Student: What surface does our 78-residue minibinder cover on its target, a bacterial HicB-like antitoxin domain?

The target sequence is MGRRSLTVKKIRKTRRFTVVLERDEDGSYVASIPALAGCHTQGRSVDQAMRRIREAAELWLEVHRERRGGSLPTFDLVGVQQLDLPA

The starting binder is SRLERELRKVFRIAAARAEPPYQELFQELGERFGDALESGEGDADEIAAELKELIREAEDIVVIEGLFNALLVVRSNR

Backbone model:
Amino acid sequence: MGRRSLTVKKIRKTRRFTVVLERDEDGSYVASIPALAGCHTQGRSVDQAMRRIREAAELWLEVHRERRGGSLPTFDLVGVQQLDLPA
Amino acid sequence: SRLERELRKVFRIAAARAEPPYQELFQELGERFGDALESGEGDADEIAAELKELIREAEDIVVIEGLFNALLVVRSNR
């Protein structure tokens, strides 16, 4: 009889997200995370945009955990390409 | 009152981008939260809690994004 069994620890995993950083026509930096719908911020500098997107992502995940029936898709980054299209 | 001004602004932007009836929703939220902050009858923590509840119940992505942007404003100005 085992007096102690190994308890399956709750493992907190680090999740990796792709951040897309773009420069707006007014010179602002826009950061977004495609896997997190609606998670985007702006900043006056790259550093500011990156700090803000980290904070936004943390808040997004906090809120997502509280959403009814939410699940989070997982993707590995393969590449980012730009397309030139007539508009 | 920086929070008040920024919160009213973010809801004005959300309303301008939304279709009815969501346009009216954002207008009403901006007025209600802004008035509560102006009068001192509400605070950032209470507003953040309500925004989280609204996001939890929302089904439309435009609504979720607008509410999330408002929540970011509240958290950034604490």

Tutor: A helix, a neighbouring strand and adjoining loops. All structures here, and all verdicts on binding, are computed rather than measured. The starting design, our first lead, has no reliably placed binding mode, so its contacts are unknown.

Student: Would a variant with I to A at position 55 and N to K at position 69, in binder helices 3 and 4, improve on it?

Tutor: No, a predicted setback. Its placement stays uncertain, so contacts offer no explanation.

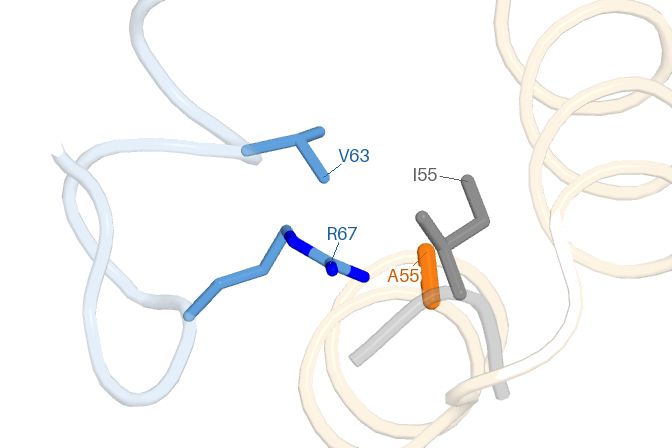
I to A at position 55 near target V63 and R67, with old side chains gray, new ones orange and target residues blue throughout. Each close-up shows one of several predicted models, with close polar atoms joined by dashes; only those that persist from model to model count as bonds in the text.

Student: Does I to E at position 61 with F to K at position 68, both in helix 4, retain less affinity?

Tutor: Yes, less is predicted, again without dependable docking.

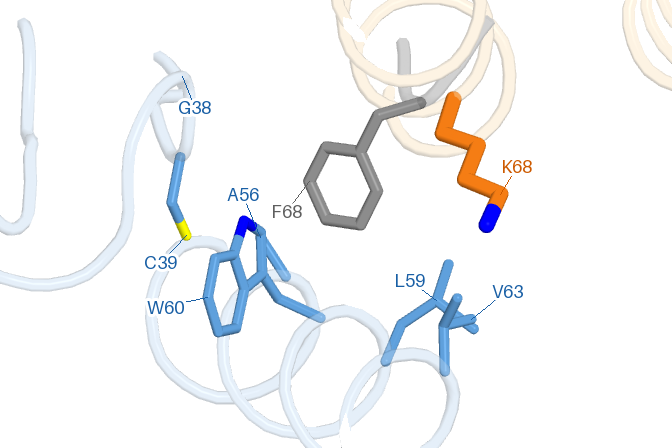
F to K at position 68 near target A56, L59, W60 and V63.

Student: Tighter or looser after R to D at position 56, in helix 3, and R to K at position 75, in helix 4?

Tutor: Looser, by prediction, with the interface still unresolved.

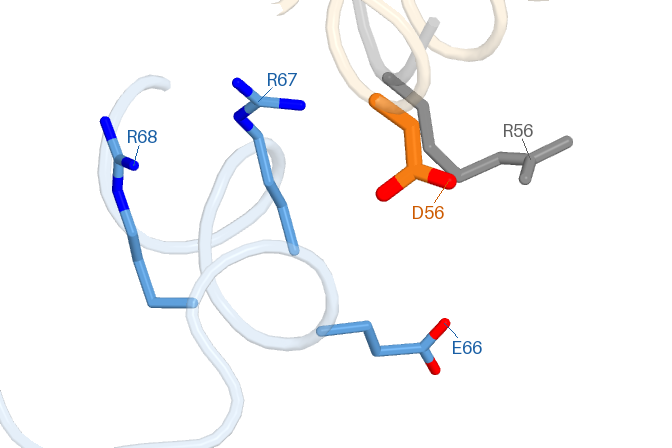
R to D at position 56 near target E66, R67 and R68.

Student: Does E to L at position 57 with L to K at position 72, in those same helices, cost anything?

Tutor: Yes, modelled binding falls, and no trustworthy complex shows why. None of these replacements is kept.

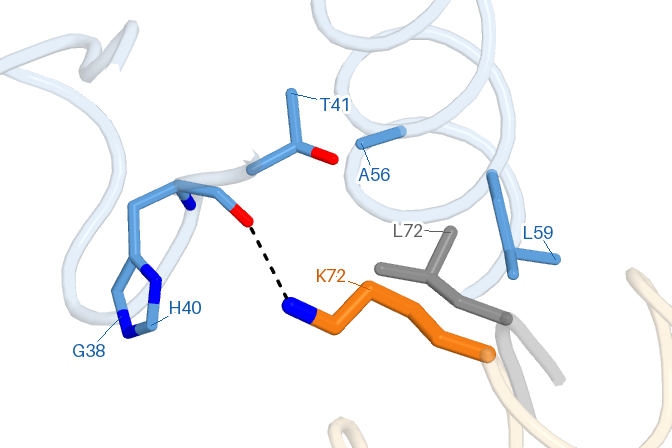
L to K at position 72 near target H40, A56 and L59.

Student: Assume S to Q at position 76, in helix 4. Is binding predicted to drop?

Tutor: No, it's predicted to rise, and a credible interface appears. Q76 hydrogen-bonds to the target's T41 and R52 backbone and rests against R52. Glutamine probably reaches partners that serine cannot. This becomes the current lead.

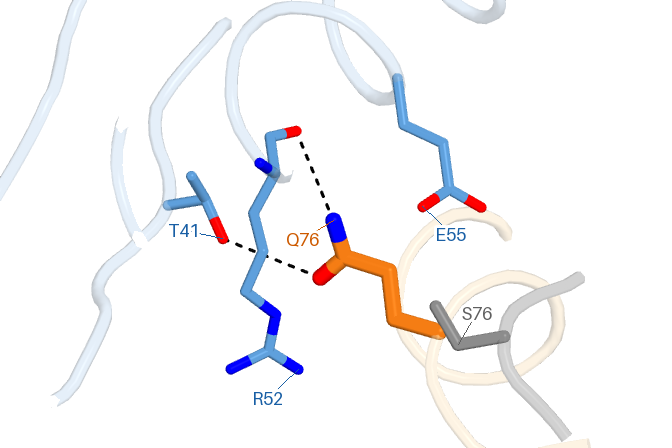
S to Q at position 76 near target T41, R52 and E55.

Student: Binder I61 has no lasting contact, and N69 grazes target G38 and H40. Would I to E at position 61 with N to Q at position 69 improve the lead?

Tutor: Yes, a large predicted improvement, and both are kept. Q69 hydrogen-bonds to the backbone of target G38 and H40 and lies against H40, while E61 stays unengaged. Binder E65 gains target A37, though binder L72 loses target L59. The longer amide plausibly suits that exposed backbone, but neither replacement is tested alone.

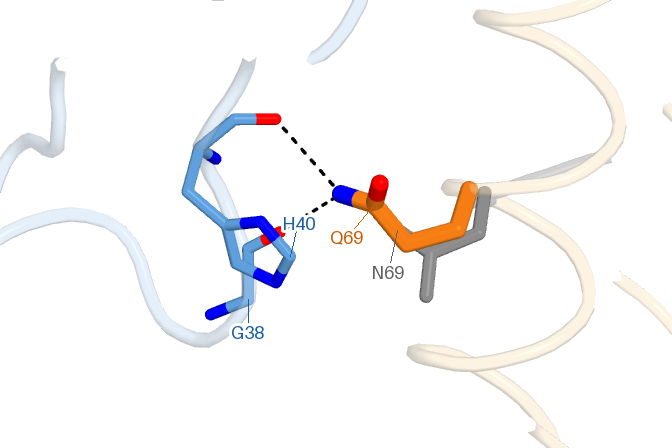
N to Q at position 69 near target G38 and H40.

Student: Binder K52, in helix 3, salt-bridges target E62; binder E65, in helix 4, sits against target A37 and G38. Does K to R at position 52 with E to A at position 65 retain less affinity?

Tutor: Yes, it's predicted to retain less. The arginine bridges target E62 and E66, but A65 only skims the loop, and binder F68 trades target V63 for G38. Poorer packing may outweigh the extra bridge, though blame can't be assigned.

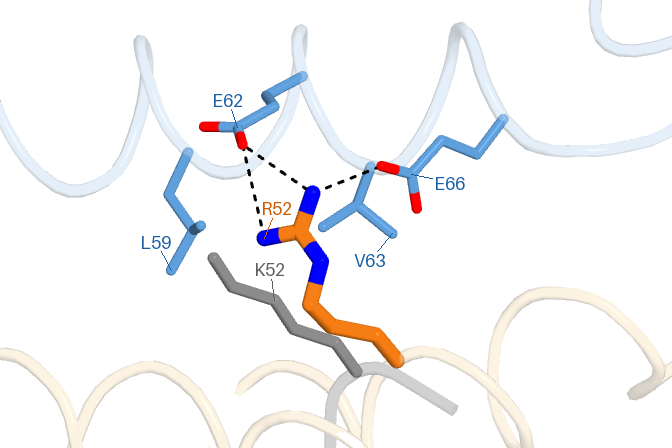
K to R at position 52 near target E62 and E66.

Student: Binder V62, in helix 4, has no persistent contact. Tighter or looser after V to E at position 62?

Tutor: Neither, really, in the model. The glutamate finds no partner either, so the lead stands.

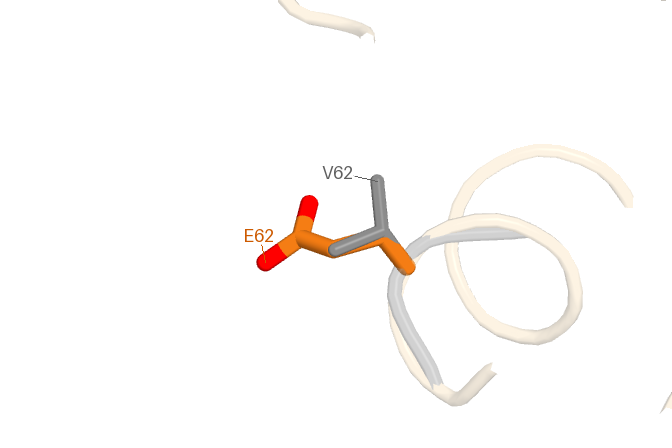
V to E at position 62, with no target residue close enough to draw.

Student: Binder R56 brushes target E66 and R67. Does R to A at position 56 cost anything?

Tutor: No, predicted binding holds. Alanine still brushes R67, suggesting the long side chain adds little.

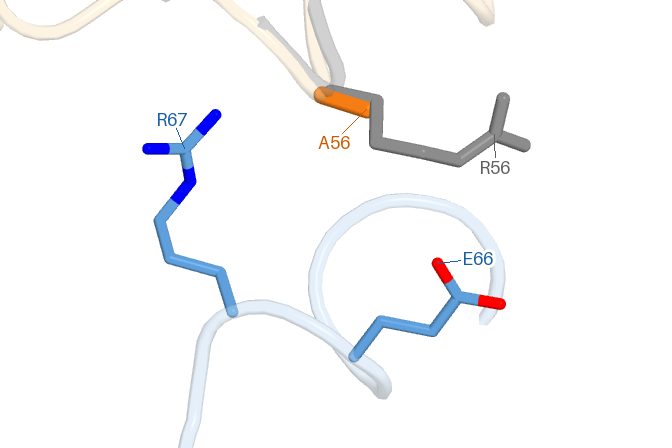
R to A at position 56 near target E66 and R67.

Student: Binder D43, in a loop, doesn't engage the target. Assuming D to T at position 43, should binding drop?

Tutor: No, it's predicted to stay level. Threonine is equally uninvolved, though binder R56 gains a backbone hydrogen bond to target R67.

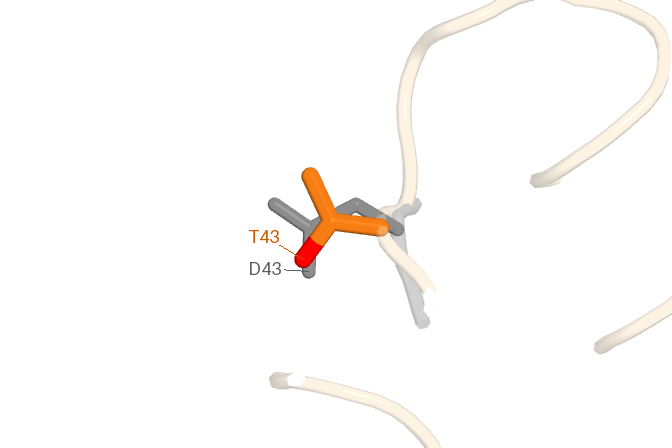
D to T at position 43, with no target residue nearby.

Student: Return to binder K52's salt bridge and R56's glancing contacts. Would K to R at position 52 with R to A at position 56 improve things?

Tutor: No, a lateral change in the prediction. Arginine keeps the bridge to target E62, alanine grazes target R67, and binder L72 regains target L59. Either positive side chain seems to serve.

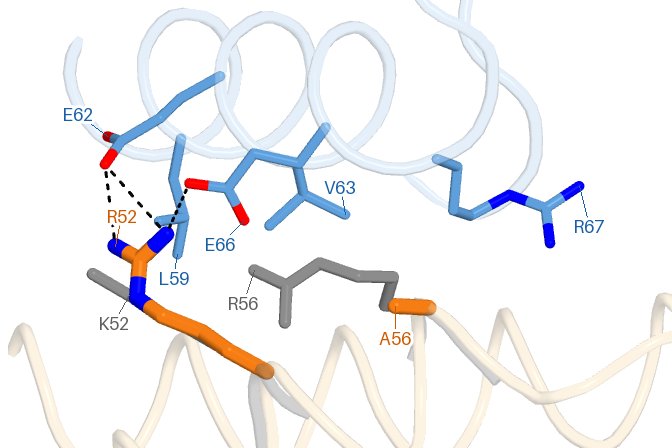
K to R at position 52 and R to A at position 56 near target E62, E66 and R67.

Student: Binder A48, in helix 3, makes no regular contact. Does A to S at position 48 retain less affinity?

Tutor: No, about the same is expected. The added hydroxyl finds no target partner.

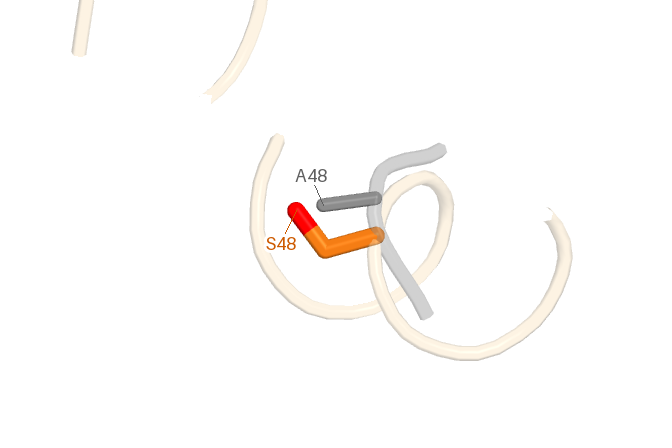
A to S at position 48, with no target residue in range.

Student: Binder D60, in a loop, also lacks a partner. Tighter or looser after D to S at position 60?

Tutor: Neither, as computed. Serine stays clear too, so that charge looks dispensable.

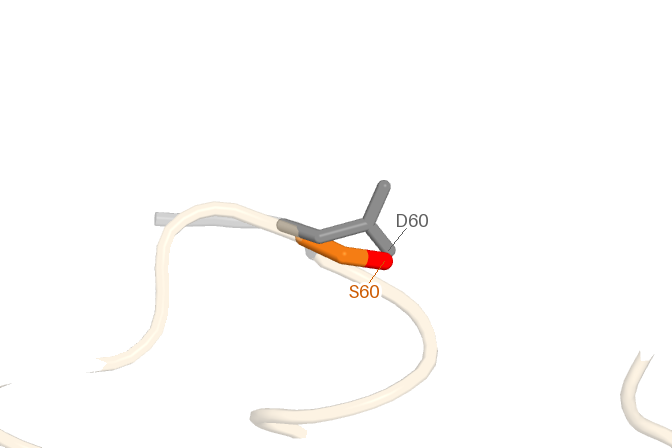
D to S at position 60, with no target residue close by.

Student: Binder I64, in helix 4, leans on target R67, and E65 on target A37 and G38. Does I to S at position 64 with E to A at position 65 cost anything?

Tutor: No, modelled binding holds. Serine just reaches target H64, alanine skims the loop, and binder F68 again trades target V63 for G38. New contacts may compensate: binder R56 hydrogen-bonds to the backbone of target V63, and binder E61 meets target A37. Both replacements from the earlier setback at 52 and 65 are thus tolerated in other pairings.

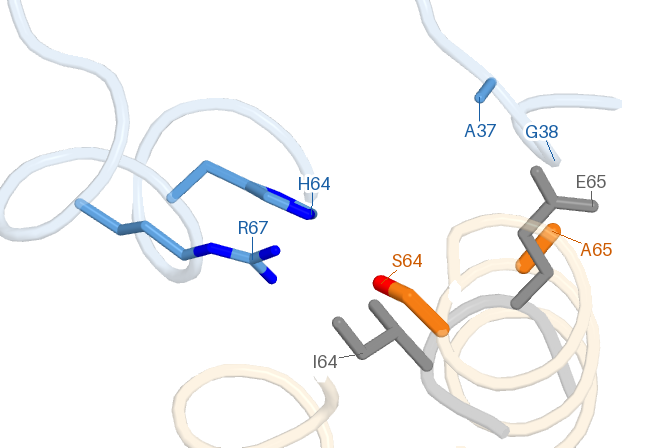
I to S at position 64 and E to A at position 65 near target A37, G38, H64 and R67.

Student: Binder E19 is a loop residue with no stable contact. Assuming E to P at position 19, should binding drop?

Tutor: No, it's predicted to stay level. Proline makes no contact either, and the loop apparently accepts its rigidity.

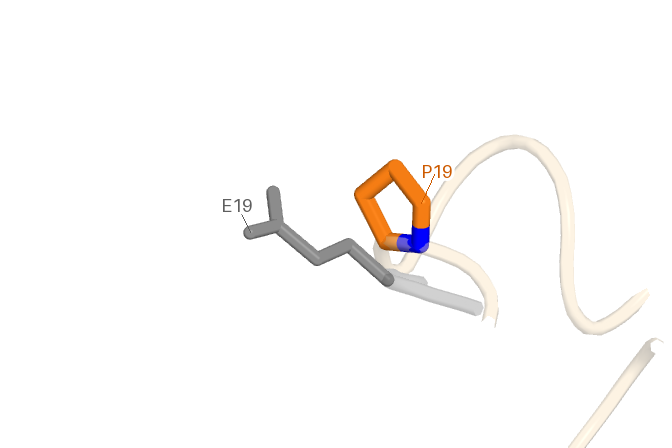
E to P at position 19, with no target residue within reach.

Student: Binder R75 lies against target E55 and L59, salt-bridging E55, while R56 has only light contacts. Would R to S at position 56 with R to E at position 75 improve the lead?

Tutor: No, the prediction is a sideways move. The glutamate loses the bridge and scarcely meets target L59, while S56 makes a backbone hydrogen bond to target R67. That may compensate, or the bridge may matter little.

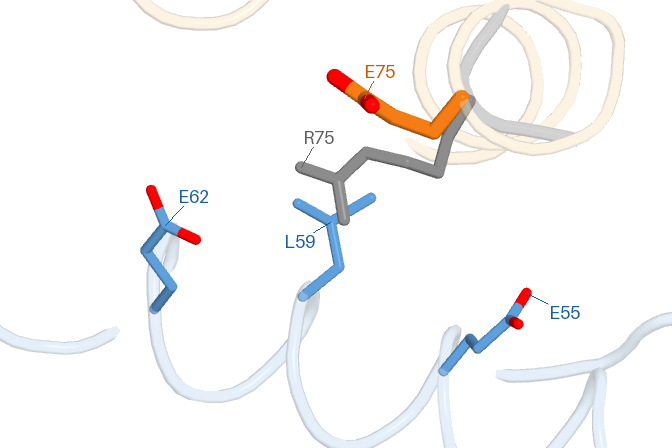
R to E at position 75 near target E55, L59 and E62.

Student: Does I to A at position 64, where isoleucine rests on target R67, retain less affinity?

Tutor: No, predicted affinity is similar. Alanine hardly reaches R67, but binder E61 now salt-bridges target R67 and R68, perhaps offsetting the lost packing.

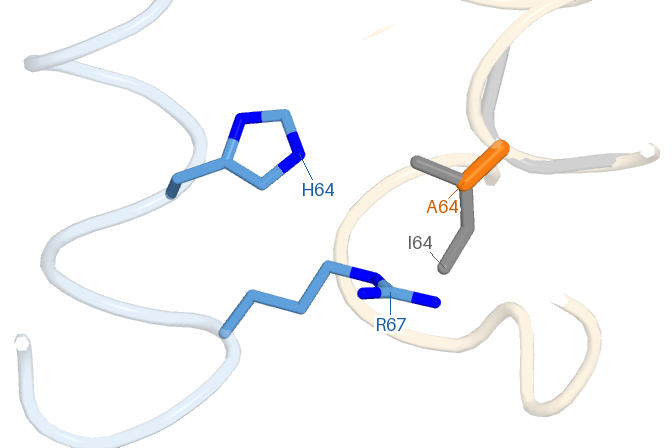
I to A at position 64 near target H64 and R67.

Student: Binder F68 nestles among target A56, L59, W60 and V63. Tighter or looser after F to W at position 68?

Tutor: Much looser, by prediction. Tryptophan adds target C39 and H64 but leaves L59. Binder Q69 loses its hold on target H40, and binder E65 loses target A37. The bigger ring probably pushes its neighbours away from the strand and loop.

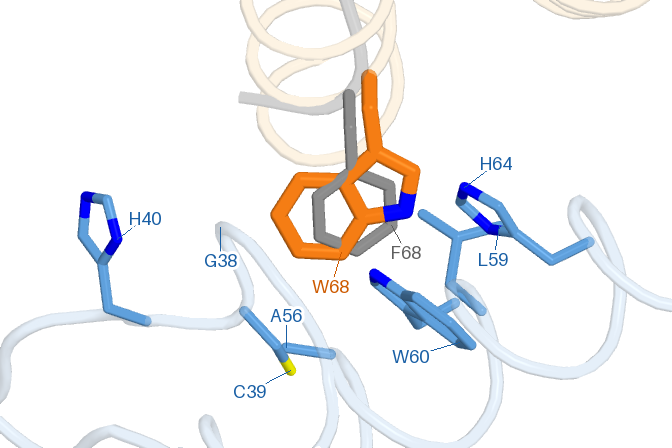
F to W at position 68 near target C39, A56, W60 and H64.

Student: Does F to M at position 68, in that same hydrophobic patch, cost anything?

Tutor: Yes, a large predicted loss. Methionine keeps target L59, W60 and V63 but misses A56. Binder K52 loses its salt bridge, and binder I55 and Q76 lose hydrogen bonds to target R67 and R52, respectively. With both a larger ring and a flexible chain faring badly, phenylalanine's shape seems to seat the helix.

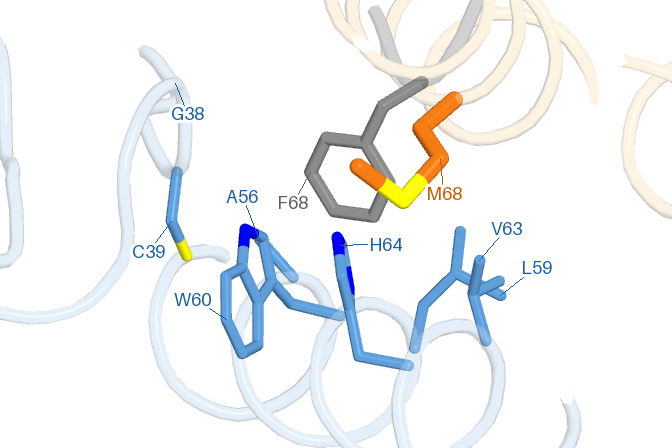
F to M at position 68 near target A56, L59, W60 and V63.

Student: Which design comes out best?

Tutor: The one with S to Q at position 76, I to E at position 61 and N to Q at position 69, predicted to bind far better than the start.

Its sequence is SRLERELRKVFRIAAARAEPPYQELFQELGERFGDALESGEGDADEIAAELKELIREAEDEVVIEGLFQALLVVRQNR

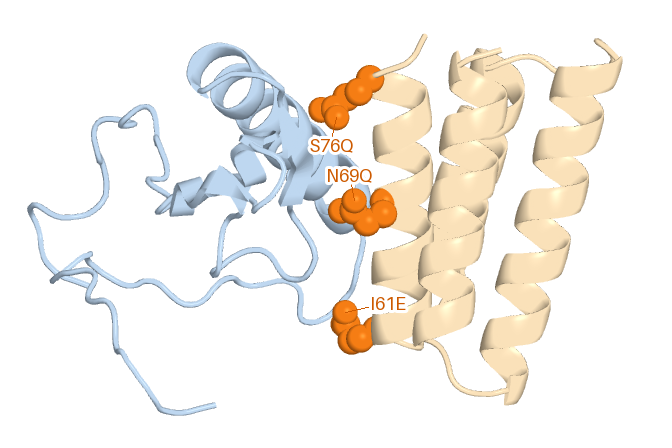
The final complex, with the target pale blue, the binder pale orange and side chains differing from the start as orange spheres.

Student: What does this target want from a binder?

Tutor: The predictions favor a helix presenting phenylalanine at binder position 68 to the target's hydrophobic A56, L59, W60 and V63, supported by binder I55, L71 and L72. They favor long polar side chains alongside: Q76 for target T41, R52 and E55, and probably Q69 for the backbone of target G38 and H40. Lysine or arginine at binder position 52 pairs with target E62.

Binder positions 56, 64, 65 and 75 look more forgiving, though some are only changed in pairs, and replacements away from the interface bring no predicted gain. Avoid tryptophan or methionine at 68, and arginine at 52 combined with alanine at 65.